Biochemist: The target is a DUF2383 domain-containing protein from Zobellia, or possibly one domain of it, and the binder is a nanobody.

Target: MERERSAWENALNELVAQTKACEHTYGTLIQSDRYPTWQTYFKKRHFEERDFDKILADEYHAVNENKVVPDIRTDTPIFEPLEKQLLEKNLSDREVIVLITANEEALVLQYQNLLAFDKLPKTTSALLQSQAEDLNSTIQSLRMDYNTKYRTGPTETQPRTL

Starting nanobody: QLQLQESGPGLVKPSETLSLTCTVSGGSVSSAFYAWGWIRQPPGKGLEWIGHILLGWFPYYNPSLENRVTISVDTSKNQFSLKLSSVTAADTAVYYCARLSVYNLFDDNPDPDYRGQGTLVTVSS

The predicted pose of the binder on its target:
Amino acid sequence: MERERSAWENALNELVAQTKACEHTYGTLIQSDRYPTWQTYFKKRHFEERDFDKILADEYHAVNENKVVPDIRTDTPIFEPLEKQLLEKNLSDREVIVLITANEEALVLQYQNLLAFDKLPKTTSALLQSQAEDLNSTIQSLRMDYNTKYRTGPTETQPRTL
Amino acid sequence: QLQLQESGPGLVKPSETLSLTCTVSGGSVSSAFYAWGWIRQPPGKGLEWIGHILLGWFPYYNPSLENRVTISVDTSKNQFSLKLSSVTAADTAVYYCARLSVYNLFDDNPDPDYRGQGTLVTVSS
């Protein structure tokens, strides 16, 4: 076909779908009444992802002219297994921090993979970098909270921080 | 396809340190969704979880072993390792390296989605 999407355009489309799925997951977790100590975090991320996915979808339209915004669904939603675990199990705060952080890092990795494309438009690159920096700050806070709460004594295994 | 291969000495003297390495191919030890661990099966007994590590987090060790066990990751070689200090005859077992989904890390009996073929380590004077 004469007008195929480039690899970075397909990757951006997938990232939009993942941010929409992430927004949905945190919305579900807010409604569930489970994990009350996490409700502020769930709300922060839910509304942050709503804003992020709208900004990215608008950018996708702007750089791809006349293309339909994709269905918000993805075949491989990063956050669906997290949602199942949190709704089906009774996890401690230590377990929740590890699972949430793993999923947030997987989302950041998609931003980083997209940012590696040489032909990425400058406006797209700036938006991705800004969102990735916000997410990395969130991840750093989660890891700091974990290290503060769960540091072991001198006779136990010491924490390793990346 | 992911493969896990154990290596190390098959015979260790009492009071010494058992040291094993697992080489990972077809995947990365740095993955955010997978922890890397060790399981053993003493003769005539069931599988016993030793511990696992998700890179960047504190390792999880079986409480009965935690004072003697260290699990570490070498990202440059795509390997992870086991050190079990002060071994006795009770530590004679087949040792398996394993990959665990992050969603299995906190089960009482973690169930790996991939396991090596195992290596017999005998503790004998």

What is the site like?

Structural biologist: It is mostly helical, with nonpolar target residues such as V98, L99 and A102 among charged ones such as E95, E105 and R143. Numbering runs sequentially along each chain, without an antibody scheme. All structures and binding changes here are computed, not measured in a lab.

Biochemist: The first candidate has F33W in CDR1 and W57H in CDR2. F33 rests on target A102, N103 and A106, and W57 on target I97, V98, T101, R143 and Y146. Is it predicted to bind more strongly?

Structural biologist: No, it's predicted to be far weaker. No reliable binding arrangement emerges, and the effects of the two substitutions can't be separated.

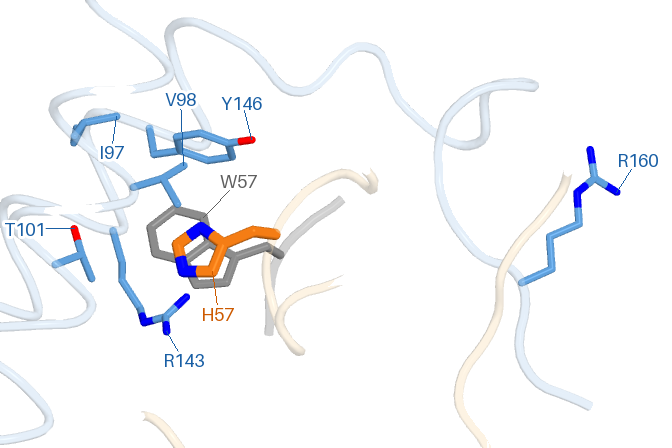
W57H near target V98, T101, R143 and Y146, with the old side chain gray, the new one orange and target residues blue. In every panel, a dashed line is a polar contact in that particular model; the description keeps to bonds found in a majority of the models.

Biochemist: In CDR3, V102 touches target L99. True or false: V102F changes predicted binding very little.

Structural biologist: False; predicted binding deteriorates sharply. The nanobody can't be placed with confidence, perhaps because a phenyl ring is too bulky for the space valine fills.

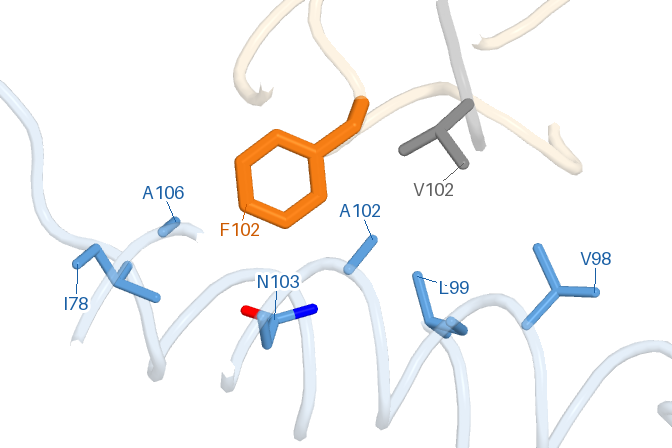
V102F with target V98, L99, A102 and N103.

Biochemist: In CDR2, G56 makes a backbone hydrogen bond to target R143. Does G56P, together with V102I beside target L99, make the binder stickier?

Structural biologist: No, it's modelled as less sticky. I102 still meets target L99, while P56 lies against target E105 and R143 without the hydrogen bond. The binder shifts, bringing A32 onto target A106 and taking F33 off target N103. Proline may restrict a backbone that needs glycine's freedom, though isoleucine could contribute.

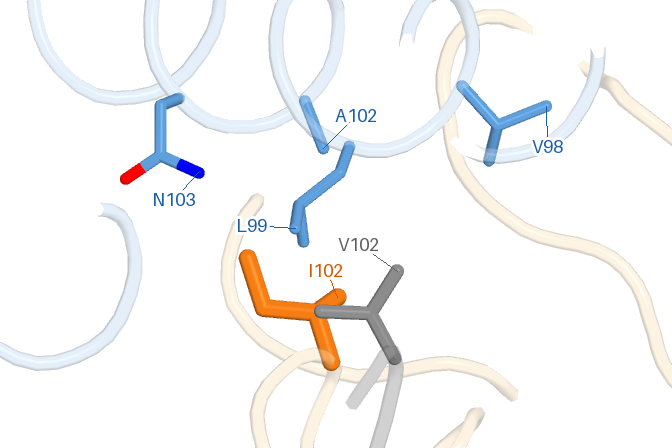
V102I with target V98, L99, A102 and N103.

Biochemist: F106 in CDR3 lies against target E95 and V98. Is the F106D candidate a stronger binder?

Structural biologist: No, it's expected to bind about as well, so the start remains the running best. D106 sits near the like charge of target E95, as does binder D107, which switches its salt bridge from target K89 to R94. In the shifted pose, V102 also reaches target V98, which may help offset the repulsion.

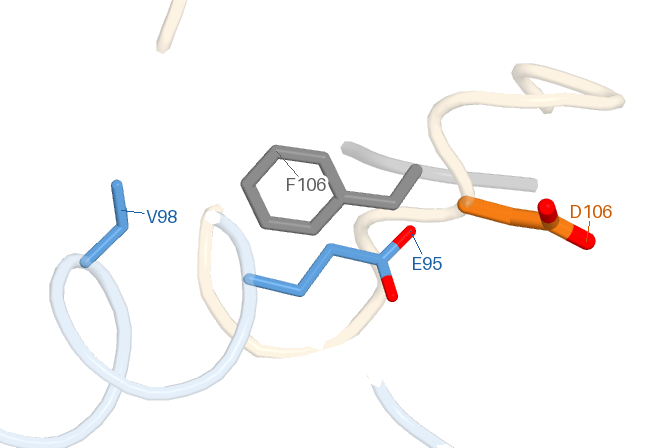
F106D with target E95 and V98.

Biochemist: Y103 in CDR3 contacts target P81, L82, Q85 and L99, and hydrogen bonds to the target's N103 and L82 backbone. True or false: Y103P makes little difference.

Structural biologist: False; computed binding deteriorates. There is no dependable pose, but proline lacks both the aromatic ring and the hydroxyl, so it probably can't replace those interactions.

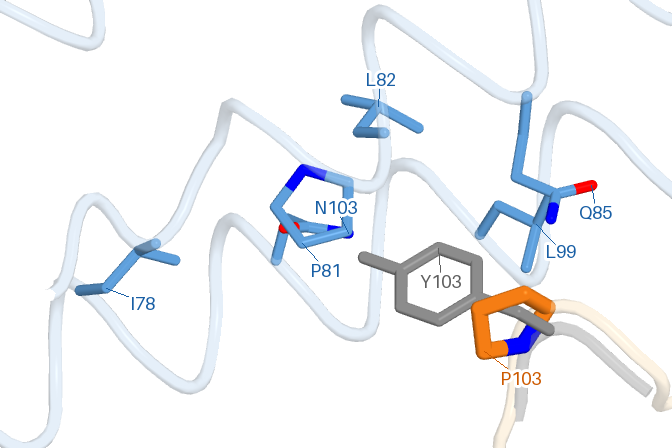
Y103P laid onto the earlier design's pose, with target P81, L82, Q85, L99 and N103.

Biochemist: W57L changes the ring lying between target V98 and Y146, and F106Q the one against target E95 and V98. Does the pair make the binder stickier?

Structural biologist: No, much less sticky in the prediction, with no trustworthy placement. Since position 106 tolerates aspartate, I suspect the loss of tryptophan's broad surface, although W57L isn't assessed alone.

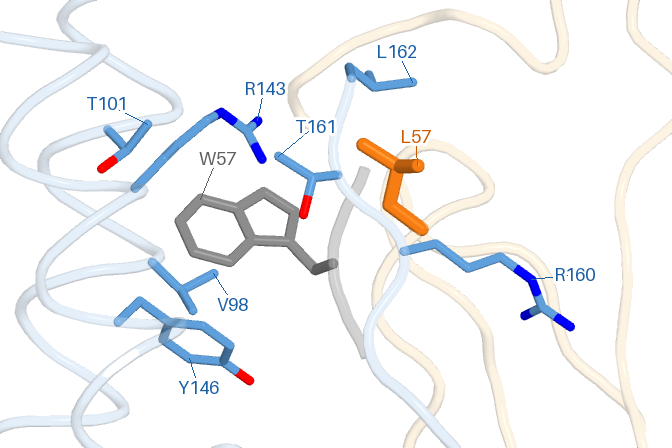
W57L laid onto the earlier design's pose, with target V98, T101, R143 and Y146.

Biochemist: Y103E replaces the tyrosine bonded to target L82 and N103, and F106A trims the ring beside target E95 and V98. Is this candidate stronger?

Structural biologist: No, it's a far weaker binder as modelled, and its position is uncertain. A carboxylate probably suits the tyrosine's partly nonpolar surroundings poorly, and removing a second ring may add to the cost.

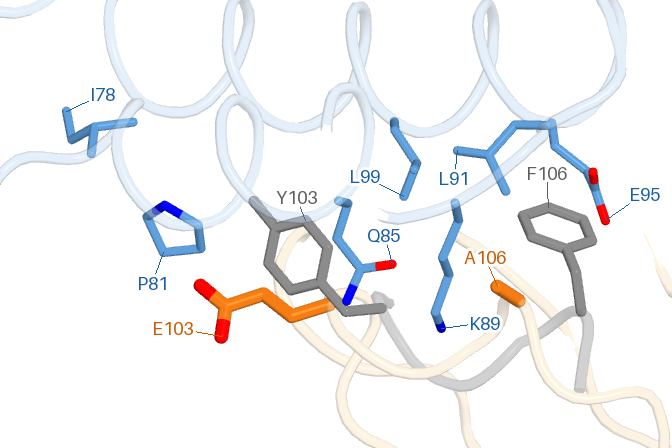
Y103E and F106A laid onto the earlier design's pose, with target P81, Q85, E95 and L99.

Biochemist: A32 in CDR1 only grazes target A102 and E105. True or false: compared with the running best, A32P changes binding very little.

Structural biologist: False; predicted binding improves greatly, and this becomes the running best. P32 settles against target A102, E105, A106 and L109. Its ring likely covers helix surface that alanine hardly reaches, and it may also steady the loop.

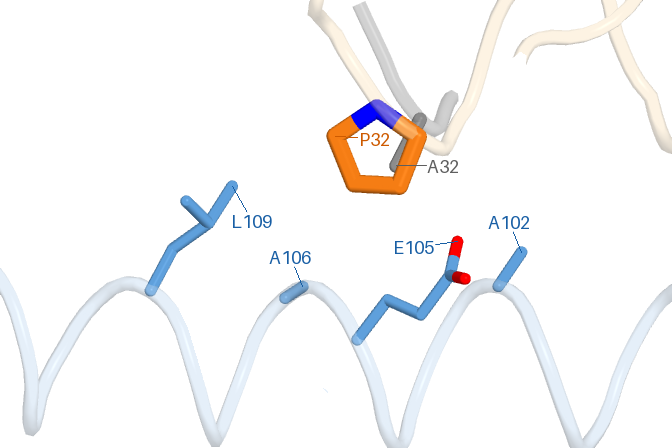
A32P with target A102, E105, A106 and L109.

Biochemist: With P32 carried forward, G56D alters the glycine whose backbone bonds to target R143. Does that make the binder stickier?

Structural biologist: No, it's predicted to be about equally sticky, so glycine stays. D56 finds no lasting partner, not even that arginine. As the binder moves, L55 gains target T101, A102 and E105, while F33 loses target A102 and N103 and W57 loses target V98. These changes may roughly cancel.

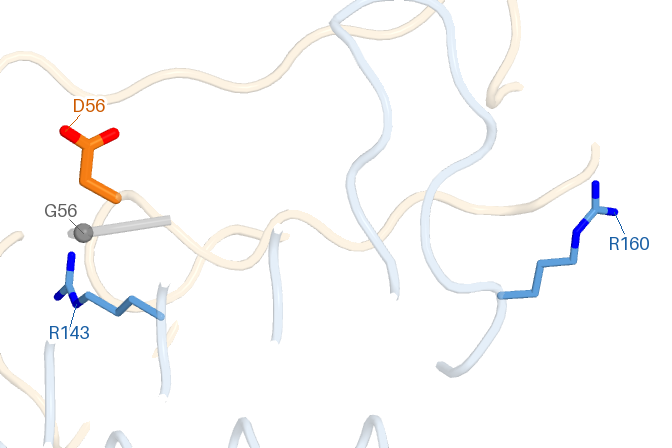
G56D with target R143 and R160.

Biochemist: F33 still sits on target A102, N103 and A106. Is the F33L candidate a stronger binder?

Structural biologist: No, its computed binding is about the same, and the running best stands. L33 touches the same residues, suggesting that an aromatic ring is unnecessary here. With a shift in pose, F106 picks up target L99 and P32 leaves target A102.

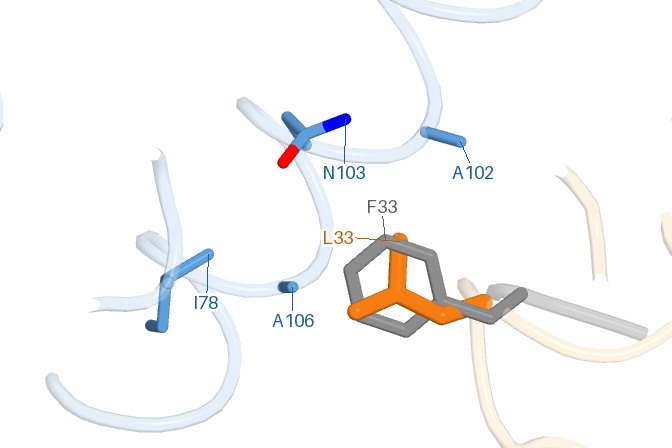
F33L with target I78, A102, N103 and A106.

Biochemist: F33H changes that same phenylalanine, and G56W the glycine bonded to target R143. True or false: together they change binding very little.

Structural biologist: False; modelled binding deteriorates greatly. H33 merely brushes target A106, and W56 meets target P159. Binder L55 and F58 gain contacts, but W57 comes off target V98, and both V102 and Y103 off target L99. Histidine's polarity, tryptophan's bulk or both may displace the binder.

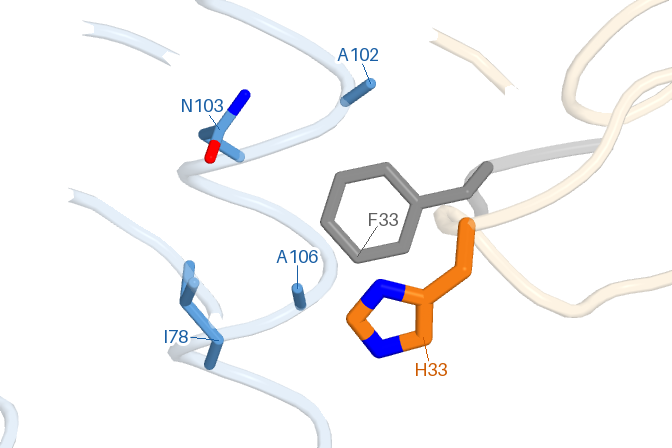
F33H with target I78, A102, N103 and A106.

Biochemist: In CDR2, L55 hardly reaches target R143, while W57 spreads across the target's V98, T101, R143 and Y146. Do L55S and W57Y make the binder stickier?

Structural biologist: No, it's expected to be far less sticky. S55 hydrogen bonds to target E105, and Y57 contacts only target R143, bonding to its backbone. F58 moves onto much of tryptophan's former patch, P32 loses target L109, and G56 loses its hydrogen bond. The new polar contacts apparently don't repay the disturbed packing.

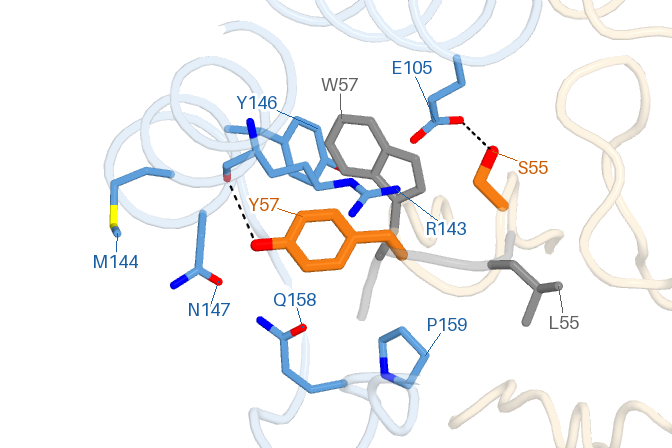
W57Y and L55S with target E105, R143 and Y146.

Biochemist: The next candidate combines F33L, facing target A102, N103 and A106, with F58P in CDR2. In the running best, F58 only skims target N147 and R160. Is it a stronger binder?

Structural biologist: Yes, it's predicted to be stronger, and both substitutions join the running best. L33 keeps phenylalanine's contacts, and P58 rests on target T157 and Q158. Y103 gains a hydrogen bond to the backbone of target I78, though P32 loses target A102. Since F33L alone changes little, proline probably supplies the gain, perhaps by fitting the target's loop, though it may depend on leucine.

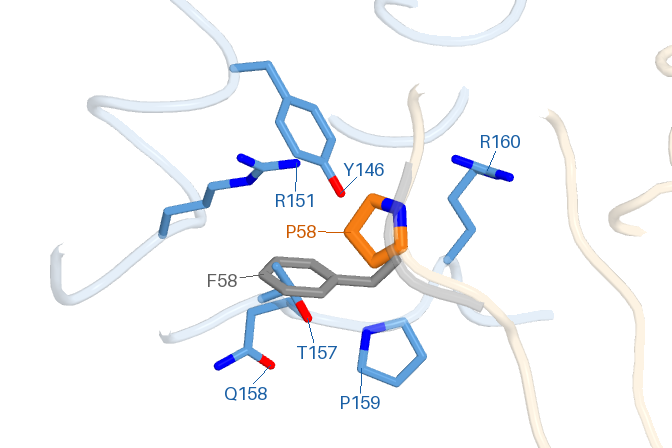
F58P, with the earlier binder laid onto this candidate's pose, near target Y146, T157 and Q158.

Biochemist: Y60 in CDR2 lightly touches target P159, R160 and L162. Y103 sits among target P81, L82 and L99, with hydrogen bonds to target I78, Q85 and N103. True or false: Y60R with Y103R leaves binding much as it is.

Structural biologist: False; predicted binding falls steeply. R60 has no stable contact, and R103 retains only target P81 and a backbone hydrogen bond to target Q85. L33 and V102 also lose contacts as the binder shifts. Losing Y103 is the likelier cause, given how much more it touches than Y60.

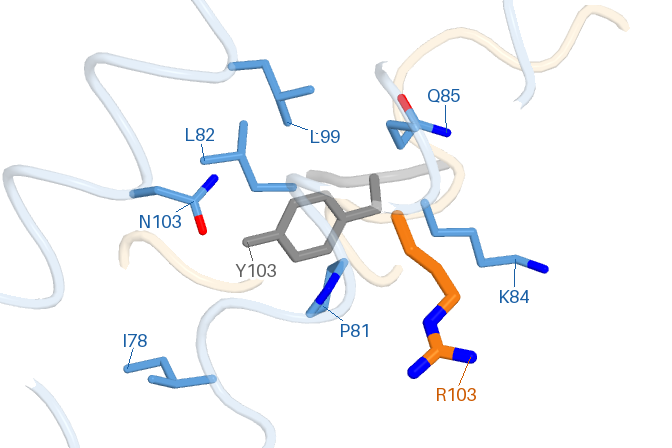
Y103R with target P81, L82, Q85, L99 and N103.

Biochemist: P32 now contacts target E105, A106 and L109, and P58 target T157 and Q158. Do P32V and P58F make the binder stickier?

Structural biologist: No, less sticky by computation, so both prolines stay. V32 keeps target E105 and A106 but trades L109 for R160. F58 meets target Y146, R151 and T155, and L33 loses target N103. Proline's compact, rigid shape may matter at either position.

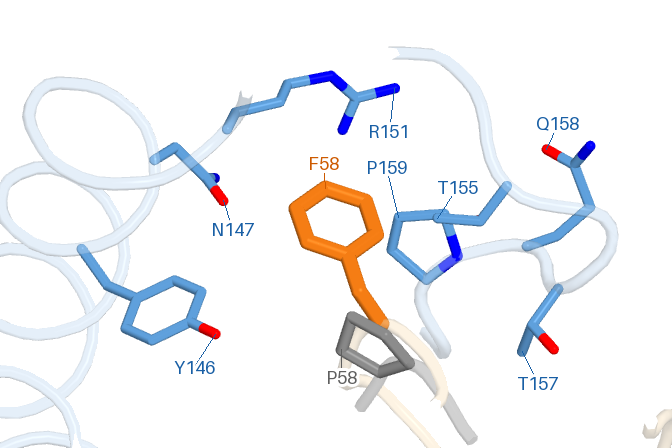
P58F with target Y146, R151, T155, T157 and Q158.

Biochemist: Y60 has only glancing contact with target P159, R160 and L162, as does L105 in CDR3 with target L162. Is the candidate with Y60K and L105I a stronger binder?

Structural biologist: Yes, it's modelled as stronger and becomes the running best. K60 has no persistent partner, and I105 just brushes target V98, so their own contacts don't explain it. The pose shifts, restoring P32's contact with target A102 and Y103's hydrogen bond to the target's L82 backbone. The benefit may be indirect, and neither substitution can be credited alone.

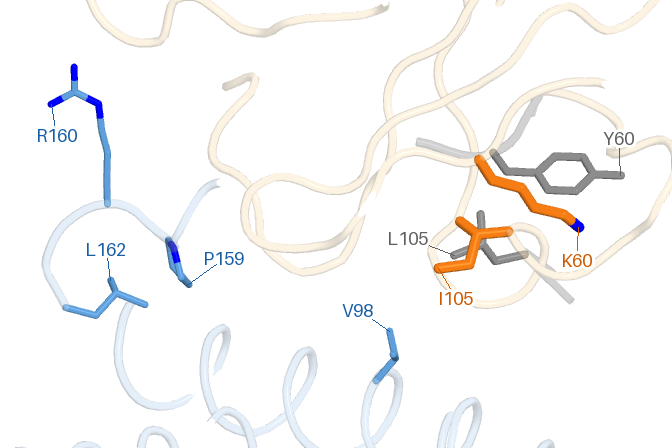
Y60K and L105I with target V98, P159, R160 and L162.

Biochemist: Which design is best overall?

Structural biologist: That last one, carrying A32P, F33L, F58P, Y60K and L105I. It's predicted to bind far better than the start, with a confidently modelled interface.

Its sequence is: QLQLQESGPGLVKPSETLSLTCTVSGGSVSSPLYAWGWIRQPPGKGLEWIGHILLGWPPKYNPSLENRVTISVDTSKNQFSLKLSSVTAADTAVYYCARLSVYNIFDDNPDPDYRGQGTLVTVSS

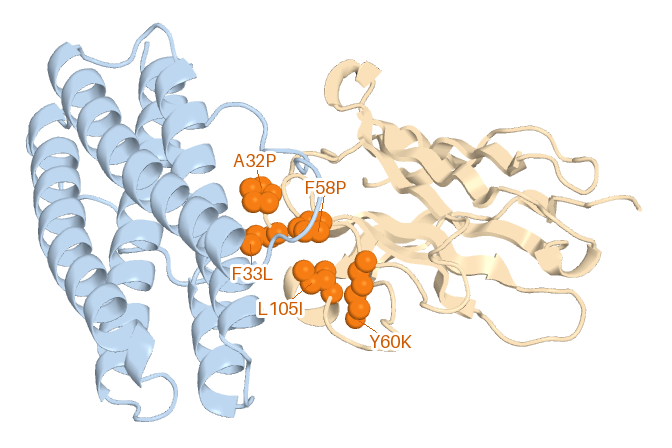
The whole final complex, with the target pale blue, the binder pale orange and side chains that differ from the start as orange spheres.

Biochemist: So what does this target want from a binder?

Structural biologist: The predictions favor two aromatic anchors: W57 across target V98, T101, R143 and Y146, and Y103 against target P81, L82, Q85 and L99, with hydrogen bonds to the target's L82 backbone and N103. Around them, they favor nonpolar side chains that fit closely: proline at 32 and leucine or phenylalanine at 33 on the target helix around A106, valine at 102 on target L99, and proline at 58, which ends up against target Y146 and E156.

Glycine at 56 keeps a backbone bond to target R143, and F106 covers target E95, V98 and L99, but each position tolerates aspartate. The predictions argue against a bulky ring at 102 and against replacing either anchor, since every candidate that does so fares worse, although W57 only ever changes alongside another residue.